# Minibinder design against phosphoethanolamine N-methyltransferase

The target was a eukaryotic phosphoethanolamine N-methyltransferase.

Target sequence: MFQRIMSWLKPGGKLLITDYARSDSEPTPAFAAYIAQRGYDLRPIKAYGRLLEEAGFVDVVAEDRTEQFIDCLDSELSRVEADKAAFVERFGEPGYSAVVDGWNDKLARARAGEQRWGLFVATKPLQ

Starting binder: MFRKENVLYVEVEDFEKNKEDIKEVVKEFIKKHAPDLFPDQQLIEFLDAKTGKLINALEEFGLN

The predicted pose of the binder on its target:
């Protein structure tokens, strides 16, 4: 992916990407099963940044934004729960339960520190 | 009202020259990196240096 993006950038052009990441610790069995089910290739925040550097990007920023992600998801979940009747009318009771259960599981993993959220900025060299 | 939780922003030299390759990467990014998010939780934009236009990829490729 990064080599393809590099080929598109103007010289001195910027890439900004947010992405799922993981802690440096070995995943628990439950988290490993989740990763496998989703087909994710999760890596620690710093390792993600190193891959950008290895691809030839300069001025690489790799920041852990998991707290901001948690705040955002909490706010969205609260809004969905506060207006359950409207959500159920549009998406059905099973749809509501799937979203609420899935987002609560994601919050639990993020709060436990296993699932992370990263902000990455990188620059194509001027040549 | 959703905050943008999944962002891809790229300053490309020539969007039209690479359009098909960009479309493939955008689809891959949506599918692999953010499979649980609603479309309006994603912000995927390309600033095209050739035209000066800011291109919304979900709108451009009909993926919303």
């Amino acid at each position: 992916m990064f080599q393809r993006i590099m080929s598109w950038l103007k010289p001195g052009g910027k890439l900004l990407i947010t992405d799922y990441a993981r802690s440096d610790s070995e995943p628990t069995p439950a988290f490993a099963a989740y990763i496998a089910q989703r087909g994710y290739d999760l890596r620690p925040i710093k390792a993600y940044g190193r891959l950008l550097e290895e691809a030839g990007f300069v001025d690489v920023v790799a920041e852990d934004r998991t707290e901001q992600f948690i705040d955002c998801l909490d706010s969205e979940l609260s809004r969905v729960e506060a207006d359950k009747a409207a959500f159920v009318e549009r998406f059905g009771e099973p749809g509501y339960s799937a979203v609420v259960d899935g987002w609560n599981d994601k919050l639990a993993r993020a709060r436990a520190g296993e699932q992370r959220w990263g902000l990455f900025v990188a620059t194509k060299p001027l040549q | 009202m959703f905050r943008k939780e999944n962002v891809l922003y790229v300053e490309v030299e020539d969007f039209e020259k690479n359009k098909e390759d960009i479309k493939e990467v955008v689809k891959e990014f949506i599918k692999k990196h953010a499979p649980d998010l609603f479309p309006d939780q994603q912000l995927i934009e390309f600033l095209d240096a050739k035209t000066g236009k800011l291109i919304n990829a979900l709108e451009e490729f009909g993926l919303n």

All structures and outcomes below are computed predictions, unverified by experiment.

## The first strand and the surface around target Trp8

Round 1 changed binder phenylalanine 2 to lysine, valine 7 to phenylalanine and valine 12 to glutamine. The predicted annotation was strongly affinity-reducing, and the starting binder remained the working design. Phe2 had touched target Glu76, Val7 had paired with the backbone of target Thr18 beside Leu16, and Val12 had rested on target Trp8. The variant could not be placed reliably, and no single substitution could be blamed.

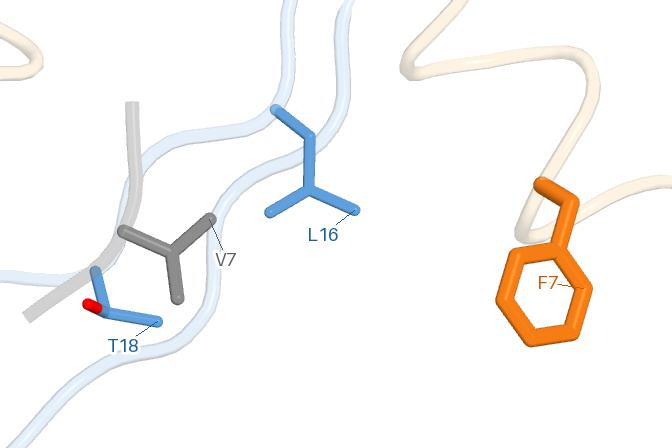
Valine 7 to phenylalanine, overlaid on the earlier pose near target Leu16 and Thr18, with the old side chain gray, the new one orange and target residues blue. These views use one predicted model apiece and draw its polar contacts as dashes; a bond that most other predictions lack is treated as absent in the text.

In round 2, the binder bearing phenylalanine 46 to alanine was predicted to engage the target more tightly, and became the working design. Phe46, on the second strand, had leaned on target Trp8, whereas alanine made no lasting contact. Elsewhere, binder Glu5 gained a hydrogen bond to target Tyr20 and a salt bridge to Lys106, replacing binder Asp36 as that lysine's partner. Binder Asn6 also bonded to target Asp19. Removing the ring may have let the binder settle differently.

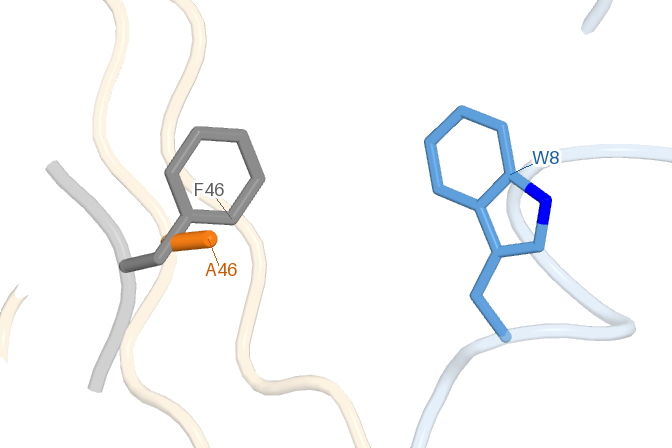
Phenylalanine 46 to alanine, with target Trp8.

Round 3 changed loop phenylalanine 38 to methionine, and the predicted call was no difference. Phe38 had lain against target Phe91 and Val99, while methionine only grazed Val99, suggesting that the ring's contacts were dispensable. The working design kept Phe38.

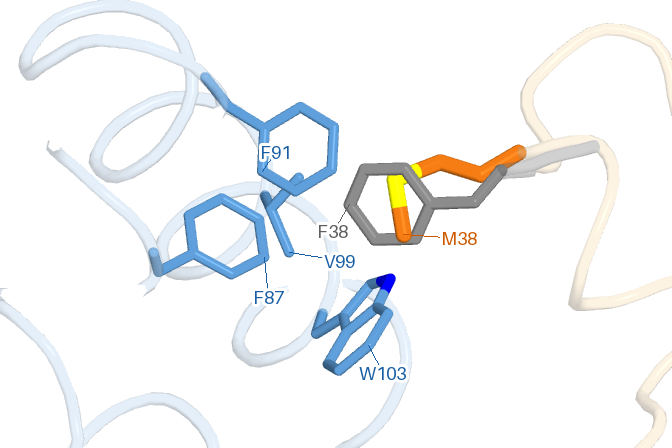
Phenylalanine 38 to methionine, with target Phe87, Phe91, Val99 and Trp103.

Round 4 combined tyrosine 9 to phenylalanine, valine 10 to isoleucine and aspartate 14 to glutamate. Afterwards, the binder was expected to hold the target more loosely than the working design did, and the set was dropped. Binder Phe9 kept its backbone bond to target Leu16 but lost the packing against it. Ile10 added target Trp8 to the existing Leu9 contact, and Glu14 lost a faint touch on Trp8. Even these conservative substitutions were collectively unfavorable.

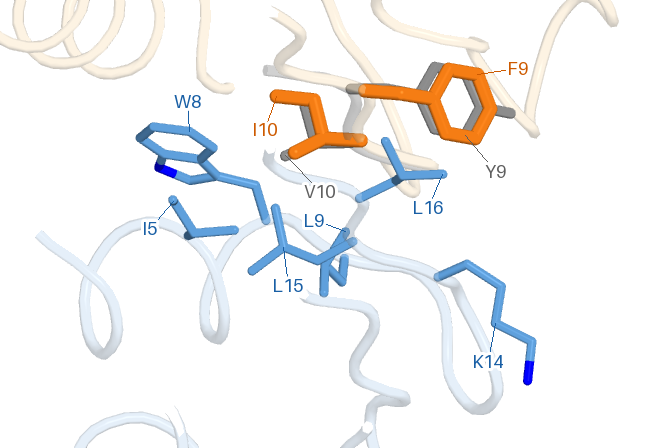
Valine 10 to isoleucine and tyrosine 9 to phenylalanine, with target Trp8, Leu9 and Leu16 among their neighbors.

With glutamate 11 to asparagine in place in round 5, the binder was predicted to underperform the working design by far, so Glu11 stayed. At the end of the first strand, Glu11 had made backbone hydrogen bonds with target Lys10 and Lys14. Asparagine kept the Lys14 bond but lost the one to Lys10. The shorter, uncharged side chain may have supported the pairing less well in this lysine-flanked stretch.

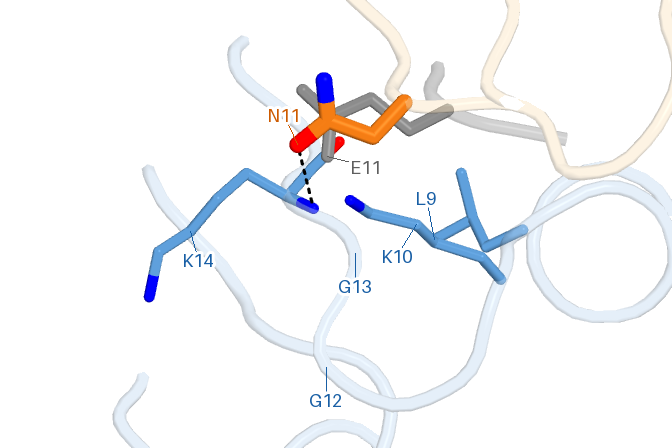
Glutamate 11 to asparagine, with target Leu9, Lys10, Gly12, Gly13 and Lys14.

## The helix and the N-terminal loop

Round 6 changed histidine 33 to methionine, predicted to be affinity-neutral and not adopted. His33, on the binder's helix, had hydrogen-bonded to target Asp19. Methionine gave up that bond but lay against target Asp19, Tyr20 and Trp117, while binder Glu5 lost its bonds to target Thr18, Tyr20 and Lys106. The broader packing may have offset the polar losses.

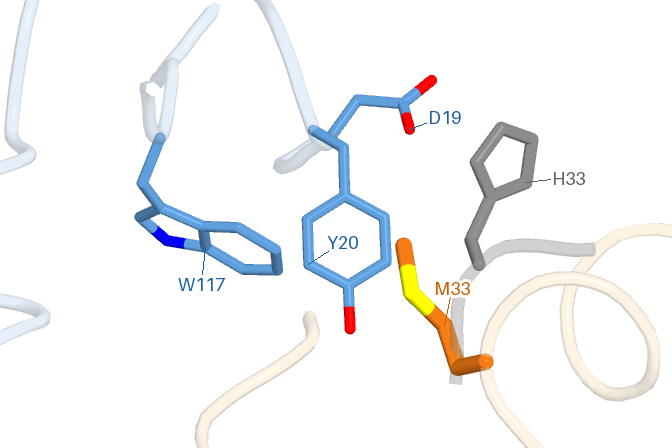
Histidine 33 to methionine, with the old binder overlaid on the new pose beside target Asp19, Tyr20 and Trp117.

In round 7, the binder bearing arginine 3 to tryptophan, glutamate 13 to serine and lysine 31 to tryptophan was predicted to engage the target far less tightly, and was discarded. Arg3 had contacted target Cys72 and Glu76, Glu13 had bonded to the backbone of target Trp8 and touched Lys10, and Lys31 had brushed target Arg38 and Gly39. No dependable binding arrangement emerged, leaving the cause unresolved.

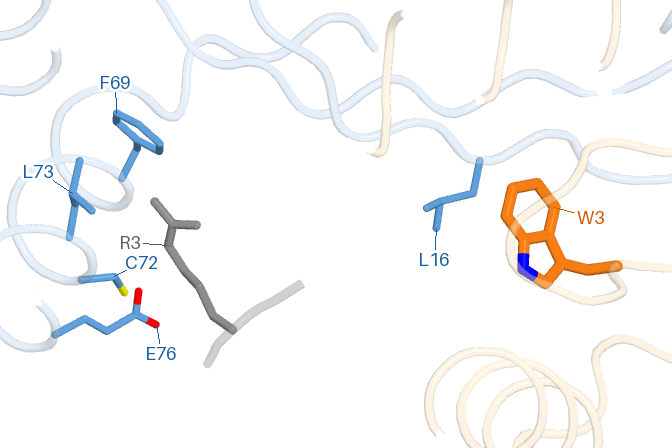
Arginine 3 to tryptophan, overlaid on the earlier pose near target Phe69, Cys72, Leu73 and Glu76.

Round 8 changed valine 12 to phenylalanine, isoleucine 22 to arginine and valine 25 to aspartate. The predicted call was much worse, and none was kept. All three original residues had touched target Trp8, and Val25 had also met target Met1, Arg4 and Ile5. The variant's placement was uncertain. Burying charges in this largely hydrophobic patch was a plausible cost, although the phenylalanine might also have crowded it.

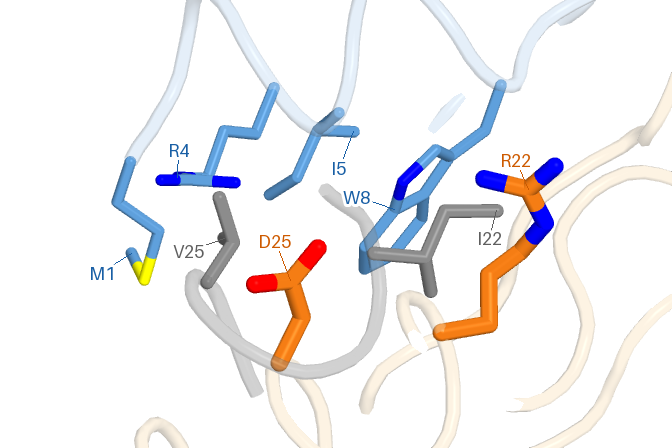
Valine 25 to aspartate and isoleucine 22 to arginine, with target Met1, Arg4, Ile5 and Trp8.

After glutamate 5 to leucine in round 9, the binder was expected to hold on about as tightly as the working design, which kept Glu5. This loop glutamate had bonded to target Tyr20, Lys106 and Trp117 but sat near the like charge of target Glu76. Leucine lost those bonds, retained the Phe69 contact and added target Cys72. Nonpolar packing and relief from repulsion apparently compensated.

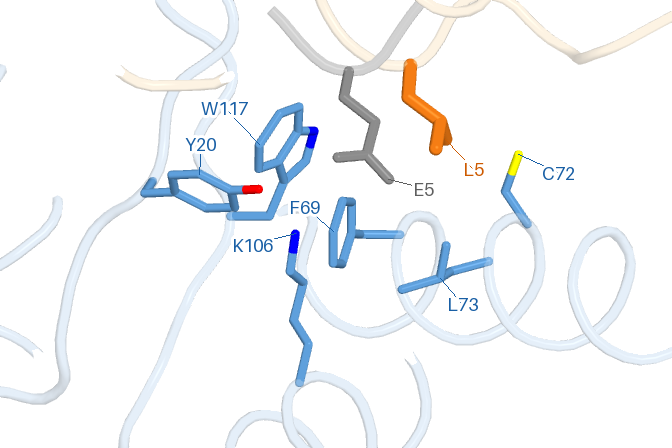
Glutamate 5 to leucine, with target Tyr20, Phe69, Cys72, Leu73, Lys106 and Trp117.

## The paired strands and their flanks

Round 10 combined leucine 8 to valine, asparagine 18 to phenylalanine and lysine 32 to glutamine. With these in place, the binder was predicted to fall far below the working design and was set aside. Leu8 had rested on target Ile17, Asn18 had touched target Trp8, and Lys32 had skimmed the target loop from Gly39 to Asp41. Valine might have reached Ile17 less well, but no trustworthy complex was available to show it.

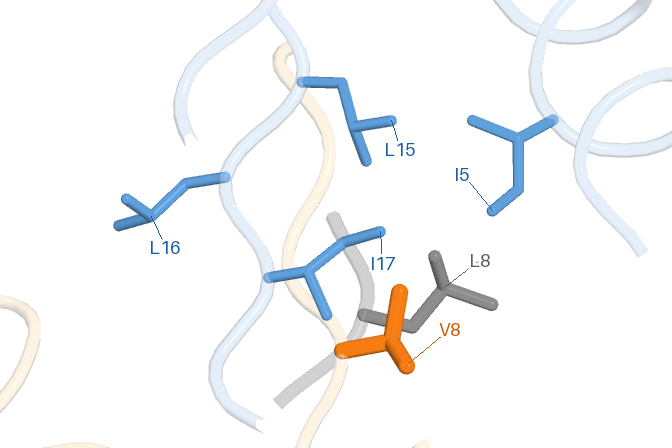
Leucine 8 to valine, with target Ile5, Leu15, Leu16 and Ile17.

Round 11 changed tyrosine 9 to tryptophan, glutamate 11 to glutamine and aspartate 21 to histidine. The set was predicted to be affinity-reducing and was not kept. Binder Trp9, like Phe9 earlier, retained the backbone bond to target Leu16 but lost the packing. Gln11, unlike asparagine, preserved the backbone bonds to target Lys10 and Lys14. His21 gave up aspartate's salt bridge to target Arg4 and hydrogen bond to Trp8. The losses at positions 9 and 21 were plausible causes, but neither was isolated.

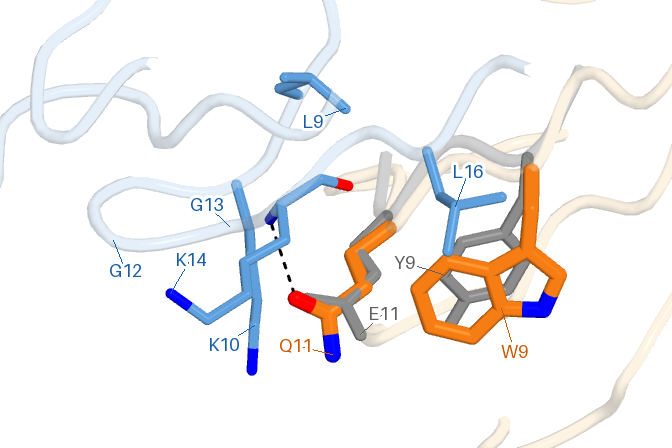
Glutamate 11 to glutamine and tyrosine 9 to tryptophan, with target Lys10, Gly13, Lys14 and Leu16.

In round 12, the binder bearing arginine 3 to phenylalanine was predicted to engage the target more tightly, and became the working design. Arg3 had touched target Cys72 and Glu76, with a backbone hydrogen bond to the latter; phenylalanine kept only the packing against Glu76. Nearby, binder Glu5 gained contact with the ring of target Tyr20 and a hydrogen bond to Trp103. Position 3's own contacts did not explain the gain, which may have come from reseating the loop.

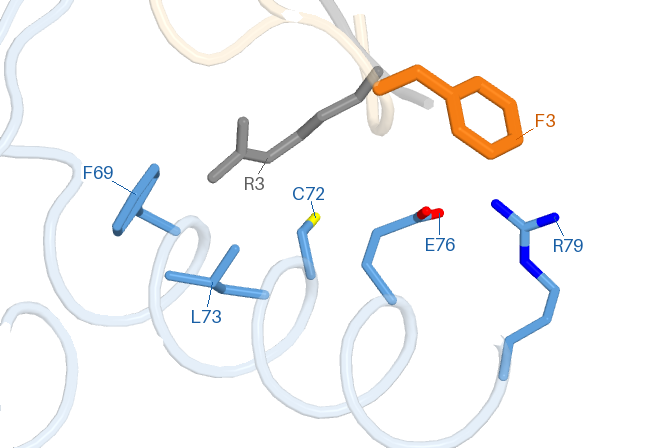
Arginine 3 to phenylalanine, with target Phe69, Cys72, Leu73, Glu76 and Arg79.

## The start of the strand and the loop after the helix

Round 13 changed asparagine 6 to valine, phenylalanine 38 to isoleucine and aspartate 40 to glutamate. The predicted call was better, and all three entered the working design. Val6 traded a hydrogen bond to target Asp19 for packing against Tyr20. Position 38 shifted from target Gly95 and Val99 to Phe91, which Glu40 still touched despite losing aspartate's salt bridge to target Arg90. Valine suits strands, and nonpolar contact with these rings may have helped, but the credit could not be divided.

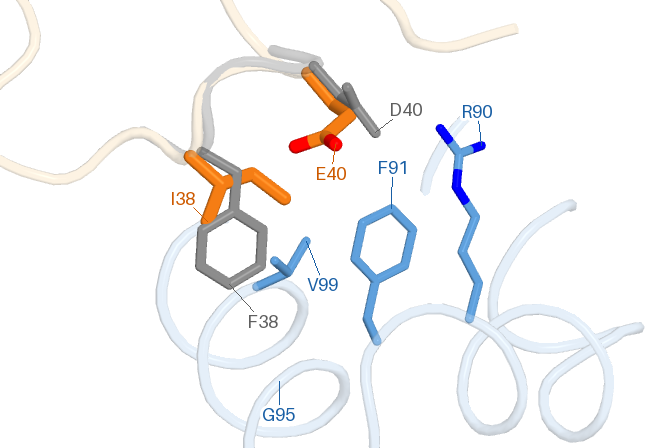
Phenylalanine 38 to isoleucine and aspartate 40 to glutamate, with target Arg90, Phe91, Gly95 and Val99.

After valine 6 to proline in round 14, the binder was expected to hold the target far more loosely, so Val6 stayed. Proline still touched target Tyr20 and added Trp117, but binder Phe2 left target Phe87 and Phe91, and binder Phe3 left target Phe69. Proline's rigid backbone probably redirected the N-terminal loop away from these aromatic partners.

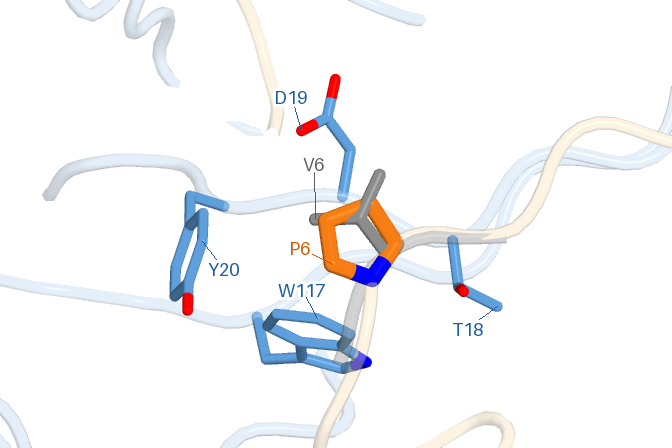
Valine 6 to proline, with target Thr18, Asp19, Tyr20 and Trp117.

With proline 35 to tyrosine in place in round 15, the binder was predicted to underperform by a wide margin, and Pro35 was retained. Proline had sat against target Arg38 and Tyr40, whereas tyrosine kept only Tyr40. Binder Asp36 switched its hydrogen bond from target Tyr34 to Tyr40, and distant binder Glu11 lost its backbone bond to target Lys10. Here proline's compact rigidity probably held the loop in a useful shape.

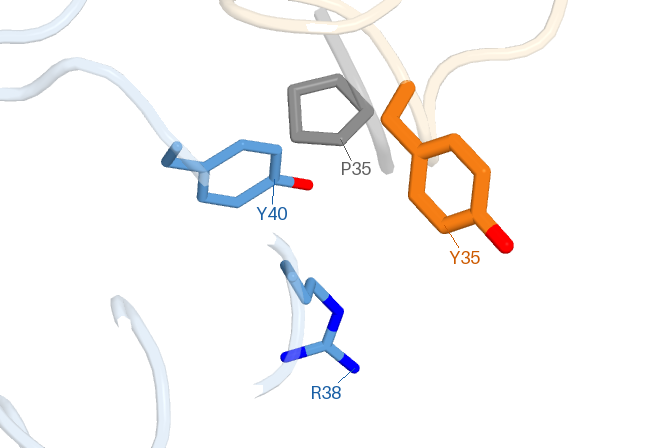
Proline 35 to tyrosine, with target Arg38 and Tyr40.

Round 16 combined valine 12 to methionine, glutamate 24 to glutamine and proline 35 to tryptophan. The predicted annotation was strongly affinity-reducing, and the set was dropped. It altered Val12's contact with target Trp8, removed the charge paired with target Arg4 and again put a bulky aromatic at binder position 35. The variant found no reliable placement, so individual effects remained unknown.

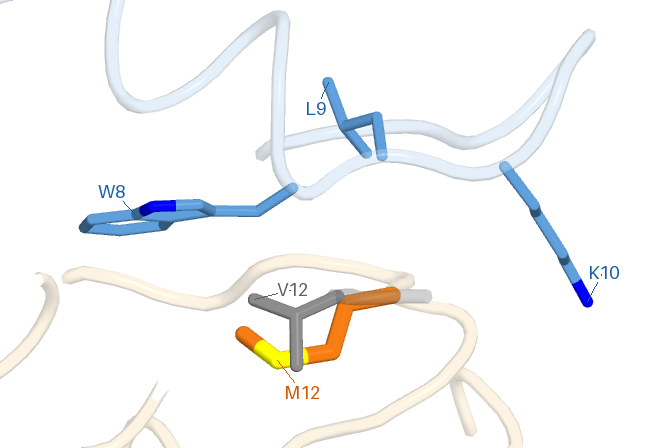
Valine 12 to methionine, with target Trp8, Leu9 and Lys10.

## What the predictions favor

The best design came from round 13 and was predicted to bind far better than the start, with a confidently modelled interface. It carried Phe3, Val6, Ile38, Glu40 and Ala46.

Final binder: MFFKEVVLYVEVEDFEKNKEDIKEVVKEFIKKHAPDLIPEQQLIEALDAKTGKLINALEEFGLN

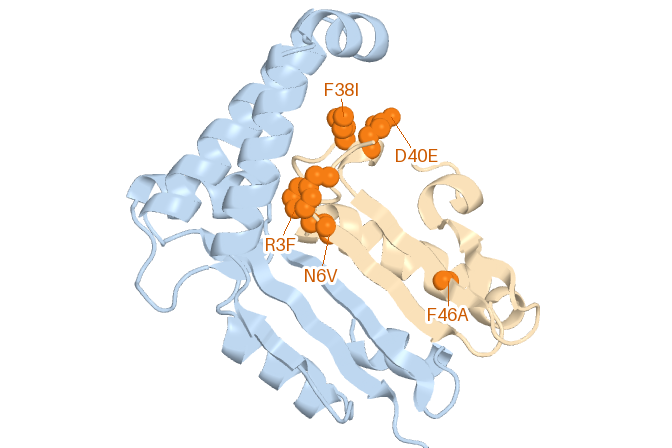
The final complex, with the target pale blue, the binder pale orange and side chains that differ from the start as orange spheres.

The predictions favor a binder strand, positions 7 to 11, paired with the target backbone from Thr18 to Lys10, with Tyr9 against target Leu16 and glutamate rather than asparagine at 11. Around target Trp8, they favor aliphatic binder residues at 12, 22 and 25 and a small one at 46, with binder Asp21 and Glu24 countering target Arg4. Apart from position 46, support for this patch came from contacts and combined substitutions.

In the binder's loops, they favor phenylalanines at 2 and 3 against the target's aromatic residues and proline at 35 against target Arg38 and Tyr40. Binder Val6 near target Tyr20, and Ile38 and Glu40 near target Phe91, were favored as a set. Binder positions 5 and 33 tolerated polar or nonpolar side chains. The predictions argue against proline at 6, bulky aromatics at 35 and, less certainly, charges at 22 and 25.